Mutations in a minibinder against a Bacillota phosphoesterase

The target is a phosphoesterase from Bacillota: MKILIISDSHGDNNAVISVINKEKPEMLIHLGDVENDIFEIEQALGVPSVPAIFIRGNCDLYDKRLRQVAVFELKGHRFFASHGHLQRASWEYSNLVYSAEENDCDIALYGHTHVPLDEEFGDVRVLNPGSISRPRGGSKKSYIIMDMDDDGEYSVEFKNI

The starting binder is: MRMEKRKVKNGDDEVLLVEIFDGGELVVSAVSSLNPNLPYAYVRVWAVNDTDYFKYYDRRFSEEELIALALSKGEEEERK

Computed backbone of the complex, before any changes:
């Protein structure tokens, strides 16, 4: 299963759609601050087997299709997805890890900081794809490709635009 | 709670879809592939609180199994 993980596109749907067309993922996870029409992104995705996940960021207007938090299970792994602004991820990551642990998750996904991250905190792997449009901290425009097999083995690749 | 069941096309494949509604709002959707060569299923719980839930399975469910899964998830959300 090929999973595209992106965040903080800040209205640049064309960048999101360009990466979808290049990578042709089976699943999309958008970790927030989309600030544009998610229907356009869903149409480009055309995913036949798994629905897309859209998280509400601090810059997003209210839309019931955007989720504050998502917990999901794929191939024997349990994911906690949040934008991270409510867990104060720009200050420290302990609240994000704690929330993931409370939900029995082994993978935590967040955005908000616009800086890519791949680190382990206890038994939780914490991943941030950075920003596909507005990178910070000297980083480049980035996204994650995750490949999971049927045995639950997976790889994580950070890619740049 | 109201349940709807139907076969729908998903690209070139057919799936069995079970939906649970509460007060006219979709609460649970559960899907199983009808293609034995492409075995998958999933359940999605639509925002009853601030935390959505989704689970993917690498197998097909029978109609009875999929109904049971959808009802079980609906009951779990009522207890939260």
């Amino acid at each position: 299963m090929k999973i595209l993980i992106i965040s903080d596109s800040h209205g640049d749907n064309n960048a999101v759609i360009s990466v979808i067309n290049k990578e042709k993922p089976e699943m999309l996870i958008h970790l927030g601050d989309v600030e544009n029409d998610i229907f356009e992104i869903e149409q480009a995705l055309g995913v036949p087997s798994v629905p897309a996940i859209f998280i509400r960021g601090n810059c997003d207007l209210y839309d019931k299709r955007l989720r504050q938090v998502a917990v999901f299970e794929l191939k024997g792994h349990r994911f906690f997805a949040s934008h991270g602004h409510l867990q104060r991820a720009s200050w420290e990551y302990s609240n994000l890890v704690y929330s993931a642990e409370e939900n029995d998750c082994d993978i935590a996904l967040y955005g908000h900081t616009h800086v890519p991250l791949d680190e382990e905190f206890g038994d939780v792997r914490v991943l941030n794809p950075g920003s596909i449009s507005r990178p910070r901290g000297g980083s480049k425009k980035s996204y994650i490709i995750m490949d999971m097999d049927d045995d639950g083995e997976y790889s994580v690749e950070f890619k740049n635009i | 709670m109201r349940m709807e069941k139907r076969k729908v096309k998903n690209g070139d494949d057919e799936v069995l879809l079970v939906e649970i509604f509460d007060g006219g709002e979709l609460v649970v959707s559960a899907v199983s592939s009808l293609n034995p060569n492409l075995p998958y299923a999933y359940v999605r719980v639509w925002a009853v609180n601030d935390t959505d839930y989704f689970k993917y399975y690498d197998r097909r469910f029978s109609e009875e199994e999929l109904i049971a899964l959808a009802l079980s998830k609906g009951e779990e959300e009522e207890r939260k």

Every structure and binding outcome described here comes from computational prediction, and none has been measured.

Round 1. Against the target, Trp46Asn in strand 4 of the binder makes for a worse predicted binder. Neither the starting design nor the variant can be placed on the target with confidence, so contacts cannot explain the cost of trading a large aromatic ring for a small amide. The starting design remains the parent sequence.

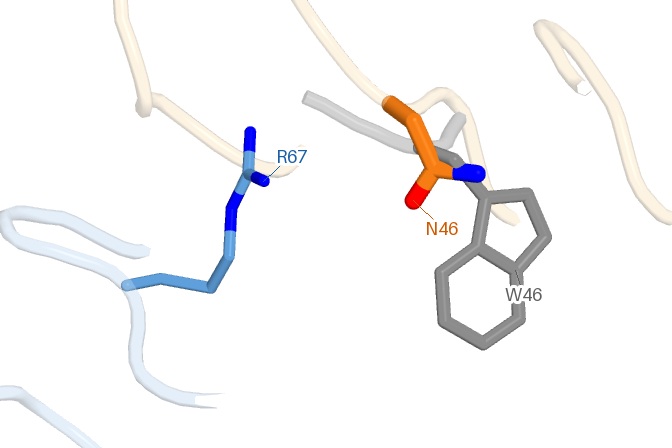
Trp46Asn near target Arg67, with the old side chain in gray, the new one in orange and the target in blue. Each close-up shows one of several predicted models, with close polar atoms joined by dashes; the discussion ignores those that don't recur across predictions.

Round 2. With Ala47Glu in place, one position further along strand 4, the binder is predicted to underperform the parent sequence. A long acidic side chain replaces a methyl group, but there is still no reliable binding arrangement to interpret. Ala47 stays.

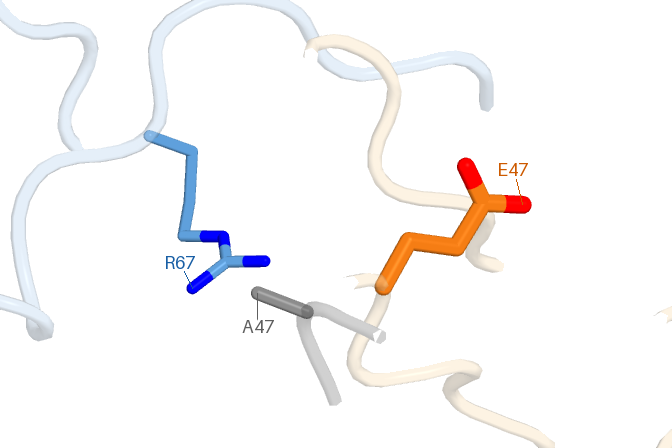
Ala47Glu, shown with target Arg67.

Round 3. The Ala47Asp form of the binder is predicted to grip the target more tightly than the parent sequence. The complex now takes a defined shape, in which Asp47 forms a salt bridge with target Arg67. Glutamate offers the same charge without the benefit, so the shorter reach of aspartate probably matters. Ala47Asp is carried forward.

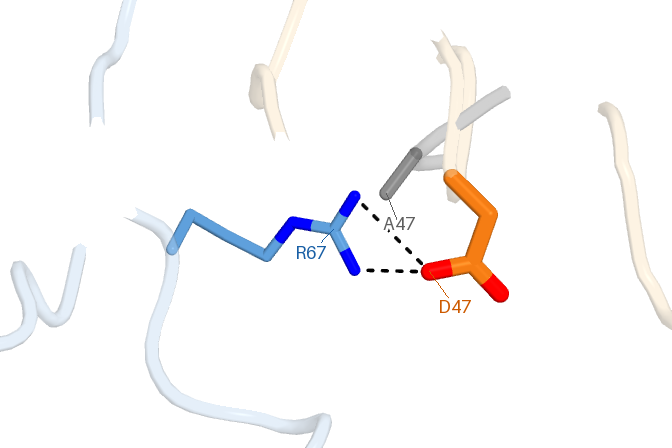
Ala47Asp, shown with target Arg67.

Round 4. Mutation Arg44Trp versus the parent sequence: predicted far worse. Arg44, in strand 4, rests against target Pro51 and hydrogen-bonds to the backbone of target Ala52. With tryptophan there, the binder no longer has a dependable placement. The rigid, bulky ring probably cannot reach that backbone as the flexible arginine does. Arg44 is kept.

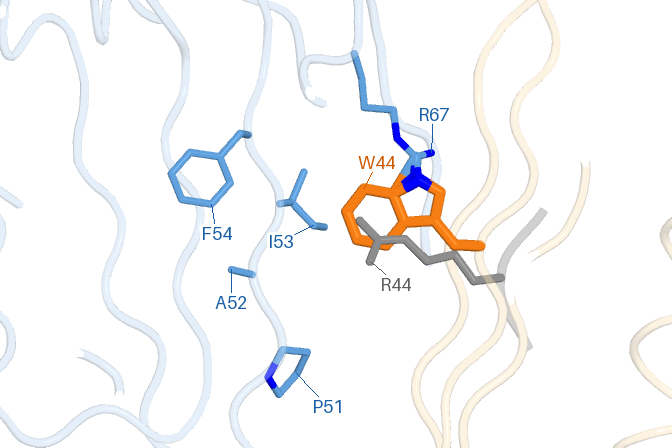
Arg44Trp among target Pro51, Ala52, Ile53, Phe54 and Arg67.

Round 5. Carrying Asp52Ile in strand 5, the binder forms a modelled interaction with the target that is far stronger than that of the parent sequence. Both residues lie against target Arg67 and Ala70 and pair through the backbone with target Val69 and Val71. The likely difference is that isoleucine favors a strand and is easier to bury than a carboxylate. Elsewhere, binder Val8 gains contact with target Pro48 and binder Asn10 shifts from target Val47 to Gly46, while binder Arg44 leaves target Pro51 and binder Asp50 loses its salt bridge to target Arg67. Asp52Ile joins the parent sequence.

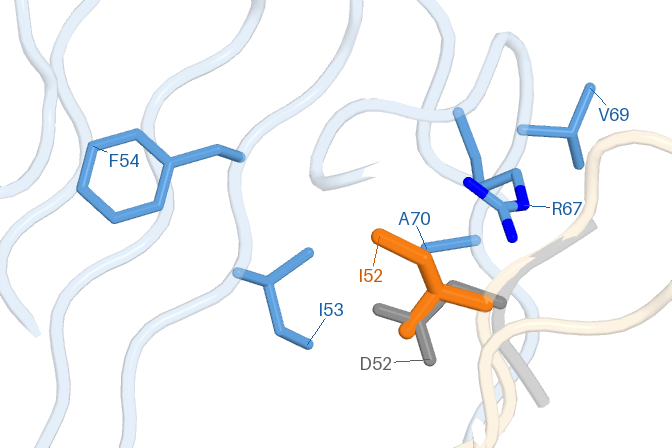
Asp52Ile with target Ile53, Phe54, Arg67, Val69 and Ala70.

Round 6. Against the target, Asp13Lys in strand 2 makes for a better predicted binder. Asp13 only grazes target Ser49, whereas Lys13 hydrogen-bonds to it through the binder's backbone. Binder Asn10 gives up its contacts with target Gly46. The lysine forms no salt bridge with the target, so the gain may come from how the strand settles against this loop. The mutation is kept.

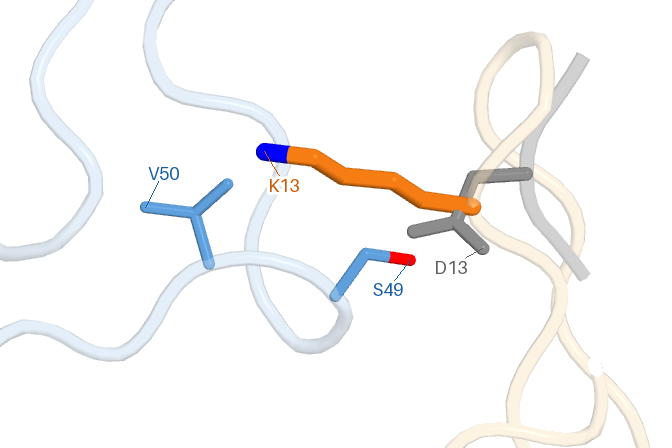
Asp13Lys beside target Ser49 and Val50.

Round 7. With Trp46Asn in place, this time on the updated background, the binder is predicted to underperform the parent sequence by a wide margin. Trp46 lies against target Arg65 and Arg67 and hydrogen-bonds to the Arg65 backbone. Asn46 retains only the Arg67 contact, and binder Arg44 loses its bond to target Ala52. A salt bridge from binder Asp50 to target Arg67 and new backbone pairing at binder Phe54 do not compensate. The broad indole ring appears well suited to these arginines, and Trp46 stays.

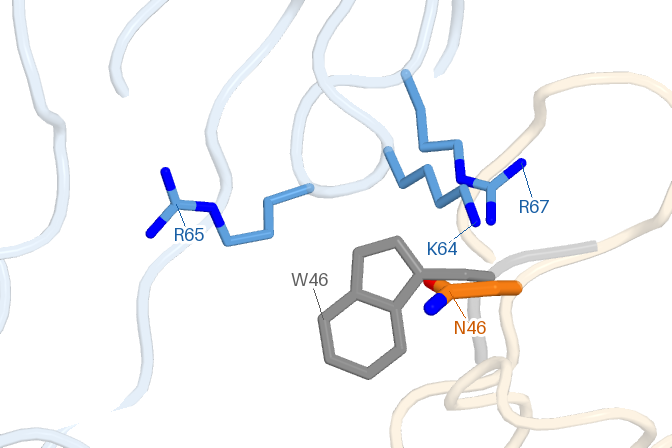
Trp46Asn with target Lys64, Arg65 and Arg67.

Round 8. The Tyr42Val form of the binder is expected to grip the target far less tightly than the parent sequence. From strand 4, Tyr42 touches target Pro51 and hydrogen-bonds to the backbone of target Pro48. Valine keeps the Pro51 contact but has neither the length nor the hydroxyl for that bond. This loss probably outweighs the contacts gained by binder Val31 with target Pro48 and by binder Phe54 with target Val71. The mutation is dropped.

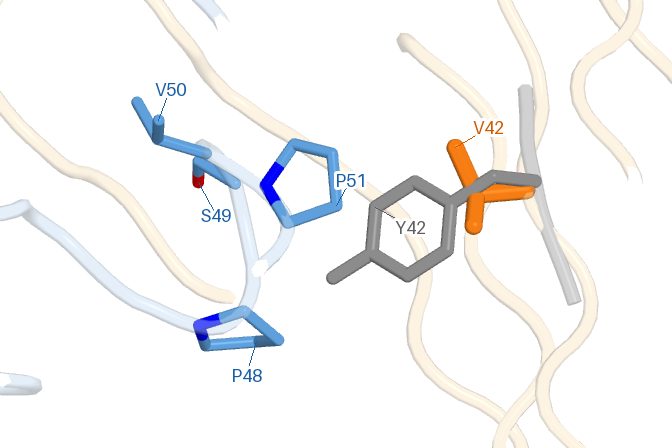
Tyr42Val beside target Pro48, Ser49, Val50 and Pro51.

Round 9. Mutation Val31Phe, in strand 3, versus the parent sequence: predicted worse. Val31 hardly reaches target Pro48, while Phe31 presses against both Pro48 and Ser49. Binder Asn10 gains a hydrogen bond to target Ser49, but binder Val8, Lys13 and Val15 all lose their contacts with the same loop. The larger ring seems to make its own contacts at its neighbors' expense. Val31 stays.

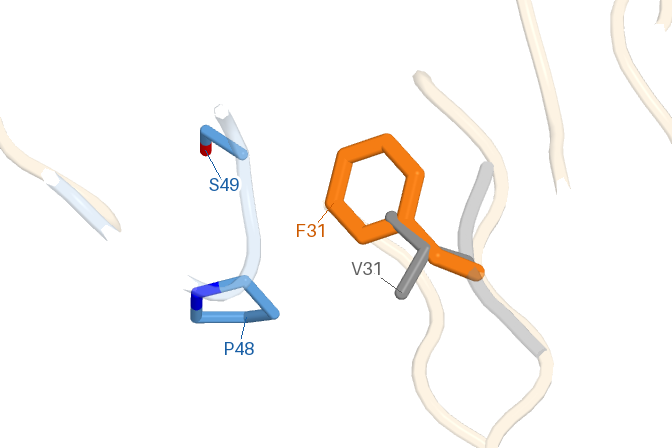
Val31Phe with target Pro48 and Ser49.

Round 10. Carrying Tyr56Ser in strand 5, the binder forms a computed interaction that roughly matches that of the parent sequence. Tyr56 sits against target Met1 and Leu74, whereas serine only brushes target Glu73 and Leu74. The ring's packing therefore appears to contribute little in this background. The parent sequence keeps Tyr56.

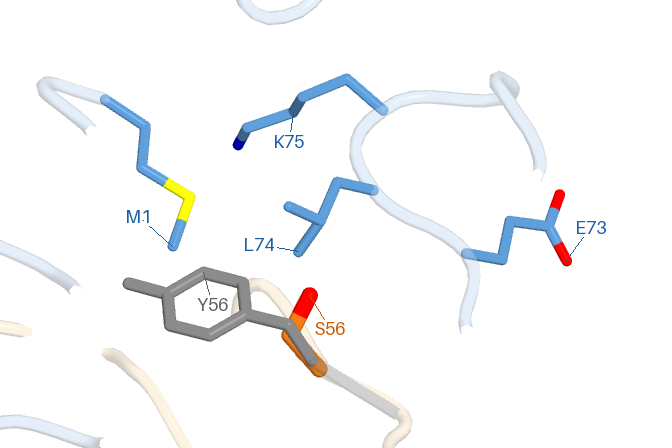
Tyr56Ser with target Met1, Glu73, Leu74 and Lys75.

Round 11. Against the target, Asp22Leu in strand 2 makes for a better predicted binder. Neither residue has any lasting contact with the target. The changes appear in strand 5, where binder Phe54 gains backbone hydrogen bonds with target Val71 and Glu73, and binder Lys55 comes to rest against that glutamate. Leucine may steady the binder's own sheet, although the contacts do not establish this. Asp22Leu is carried forward.

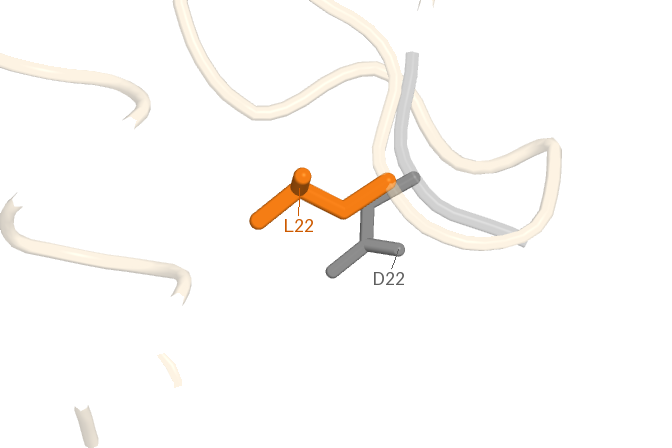
Asp22Leu, with no target residue near enough to be drawn.

Round 12. With Ile52Leu in place, the binder is predicted to perform about as well as the parent sequence. Leucine preserves the packing against target Arg67 and Ala70 and the backbone pairing with target Val69 and Val71. It also reaches target Ile53, to no evident advantage. Either aliphatic side chain seems to suit this site, and Ile52 is retained.

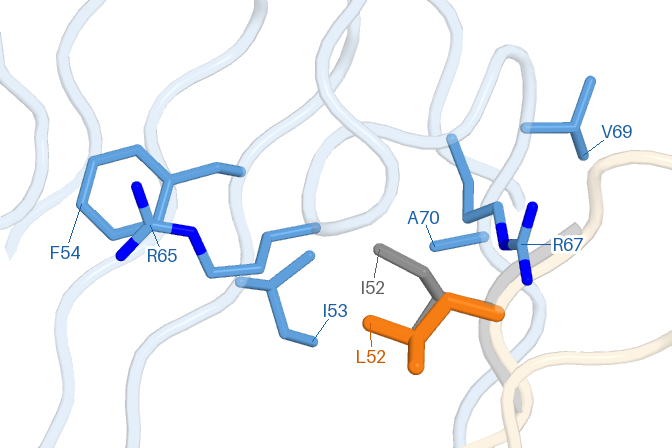
Ile52Leu among target Ile53, Phe54, Arg65, Arg67, Val69 and Ala70.

Round 13. The Tyr53Phe form of the binder is expected to grip the target about as tightly as the parent sequence. At this strand 5 position, either ring lies against target Val71, which suggests that the hydroxyl is dispensable. The parent sequence is unchanged.

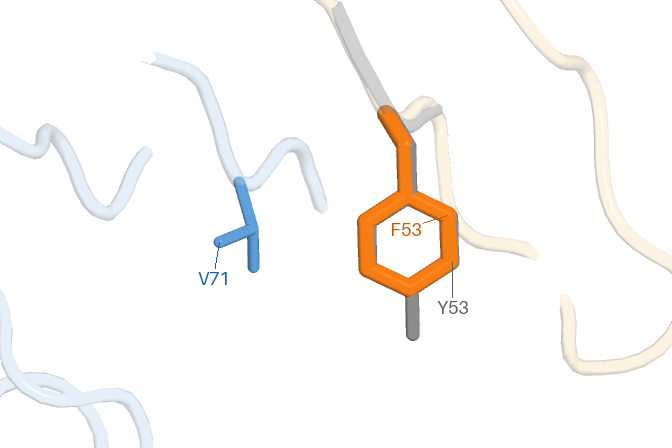
Tyr53Phe beside target Val71.

Round 14. Mutation Tyr56Arg versus the parent sequence: predicted far worse. Tyr56 now pairs through its backbone with target Glu73 as well as touching target Met1 and Leu74, while the arginine variant cannot be placed reliably. Serine is tolerated here, albeit on an earlier parent, so loss of the ring alone is an unlikely cause. A long, positive side chain may fit poorly beside this hydrophobic patch and target Lys75. Tyr56 stays.

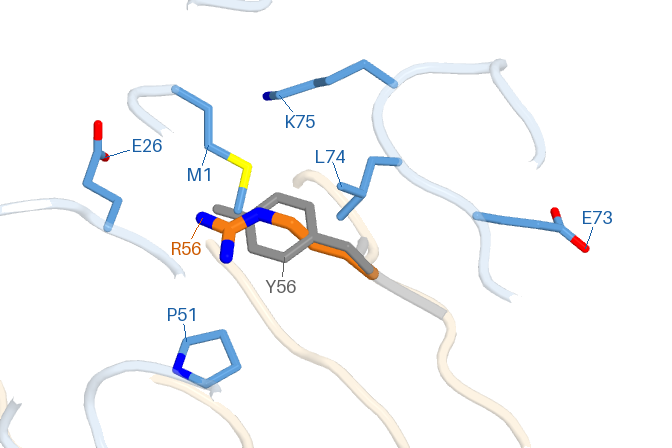
The Tyr56Arg variant laid onto the earlier design's pose, with target Met1, Glu26, Pro51, Glu73, Leu74 and Lys75.

Round 15. Carrying Asp50Lys in strand 5, the binder forms a predicted interaction that is weaker than that of the parent sequence. Asp50 makes a salt bridge with target Arg56, lies against target Arg67 and Gln68, and hydrogen-bonds to the target backbone at Gln68 and Val69. Lys50 merely rests on Val69. Binder Thr51 gains contact with target Ala70 while binder Tyr53 loses target Val71. Reversing the charge beside the target's arginines probably unsettles this end of the strand pairing. The mutation is dropped.

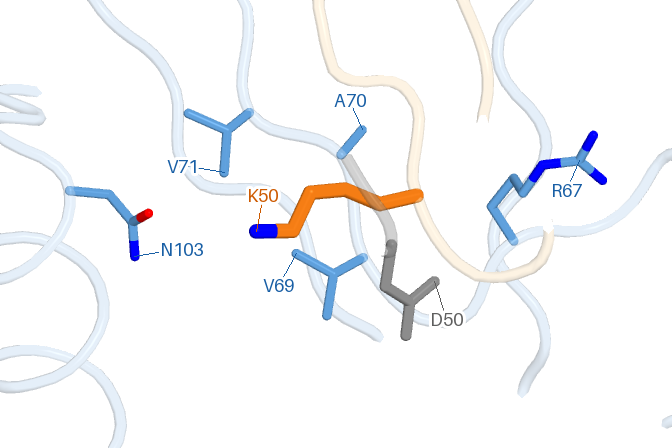
Asp50Lys, with the old binder laid onto the new pose beside target Arg67, Val69, Ala70, Val71 and Asn103.

The best design in the series carries Asp13Lys/Asp22Leu/Ala47Asp/Asp52Ile. It has a confidently modelled interface and is predicted to bind far better than the starting design.

Its sequence is: MRMEKRKVKNGDKEVLLVEIFLGGELVVSAVSSLNPNLPYAYVRVWDVNDTIYFKYYDRRFSEEELIALALSKGEEEERK

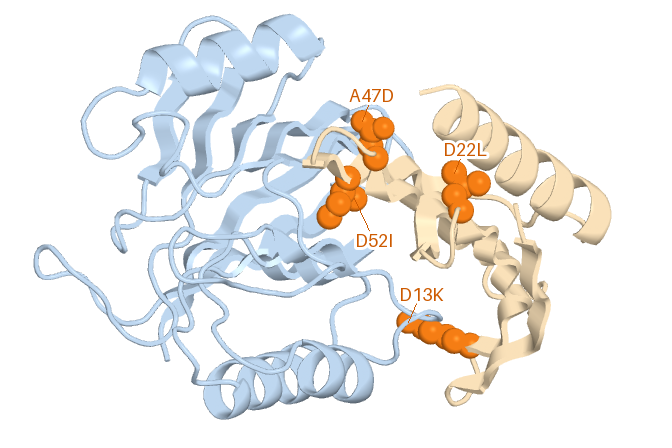
The final complex, with the target in pale blue, the binder in pale orange and the side chains that differ from the start as orange spheres.

The predictions favor a binder whose strand 5 pairs with the target backbone from Gln68 to Glu73, through binder positions 50, 52, 54 and 56. Position 50 does better as aspartate than lysine, facing target Arg56, and position 52 prefers isoleucine or leucine to aspartate. Tyrosine and phenylalanine serve equally at 53, and 56 accepts tyrosine or serine. In the final model, binder Phe54 sits among target Met27, Pro51, Ile53, Phe72 and Leu74, and binder Glu25, Lys55 and Asp58 form salt bridges with target Lys64, Glu73 and Lys75, respectively, though no mutation tests these positions.

On binder strand 4, the predictions favor side chains that can hydrogen-bond to the target backbone: Tyr42, Arg44 and Trp46. Aspartate is preferred at 47, although its link to target Arg67 in the final model is a backbone hydrogen bond rather than a salt bridge. The target loop at Pro48 and Ser49 is met by binder Val8, Val15 and Leu17, with lysine favored over aspartate at 13. Away from the interface, leucine is favored over aspartate at 22.

For predicted binding, the changes to avoid are shrinking Tyr42 to valine or Trp46 to asparagine, placing bulky rings at 31 or 44, lengthening the acid at 47, and introducing positive side chains at 50 or 56.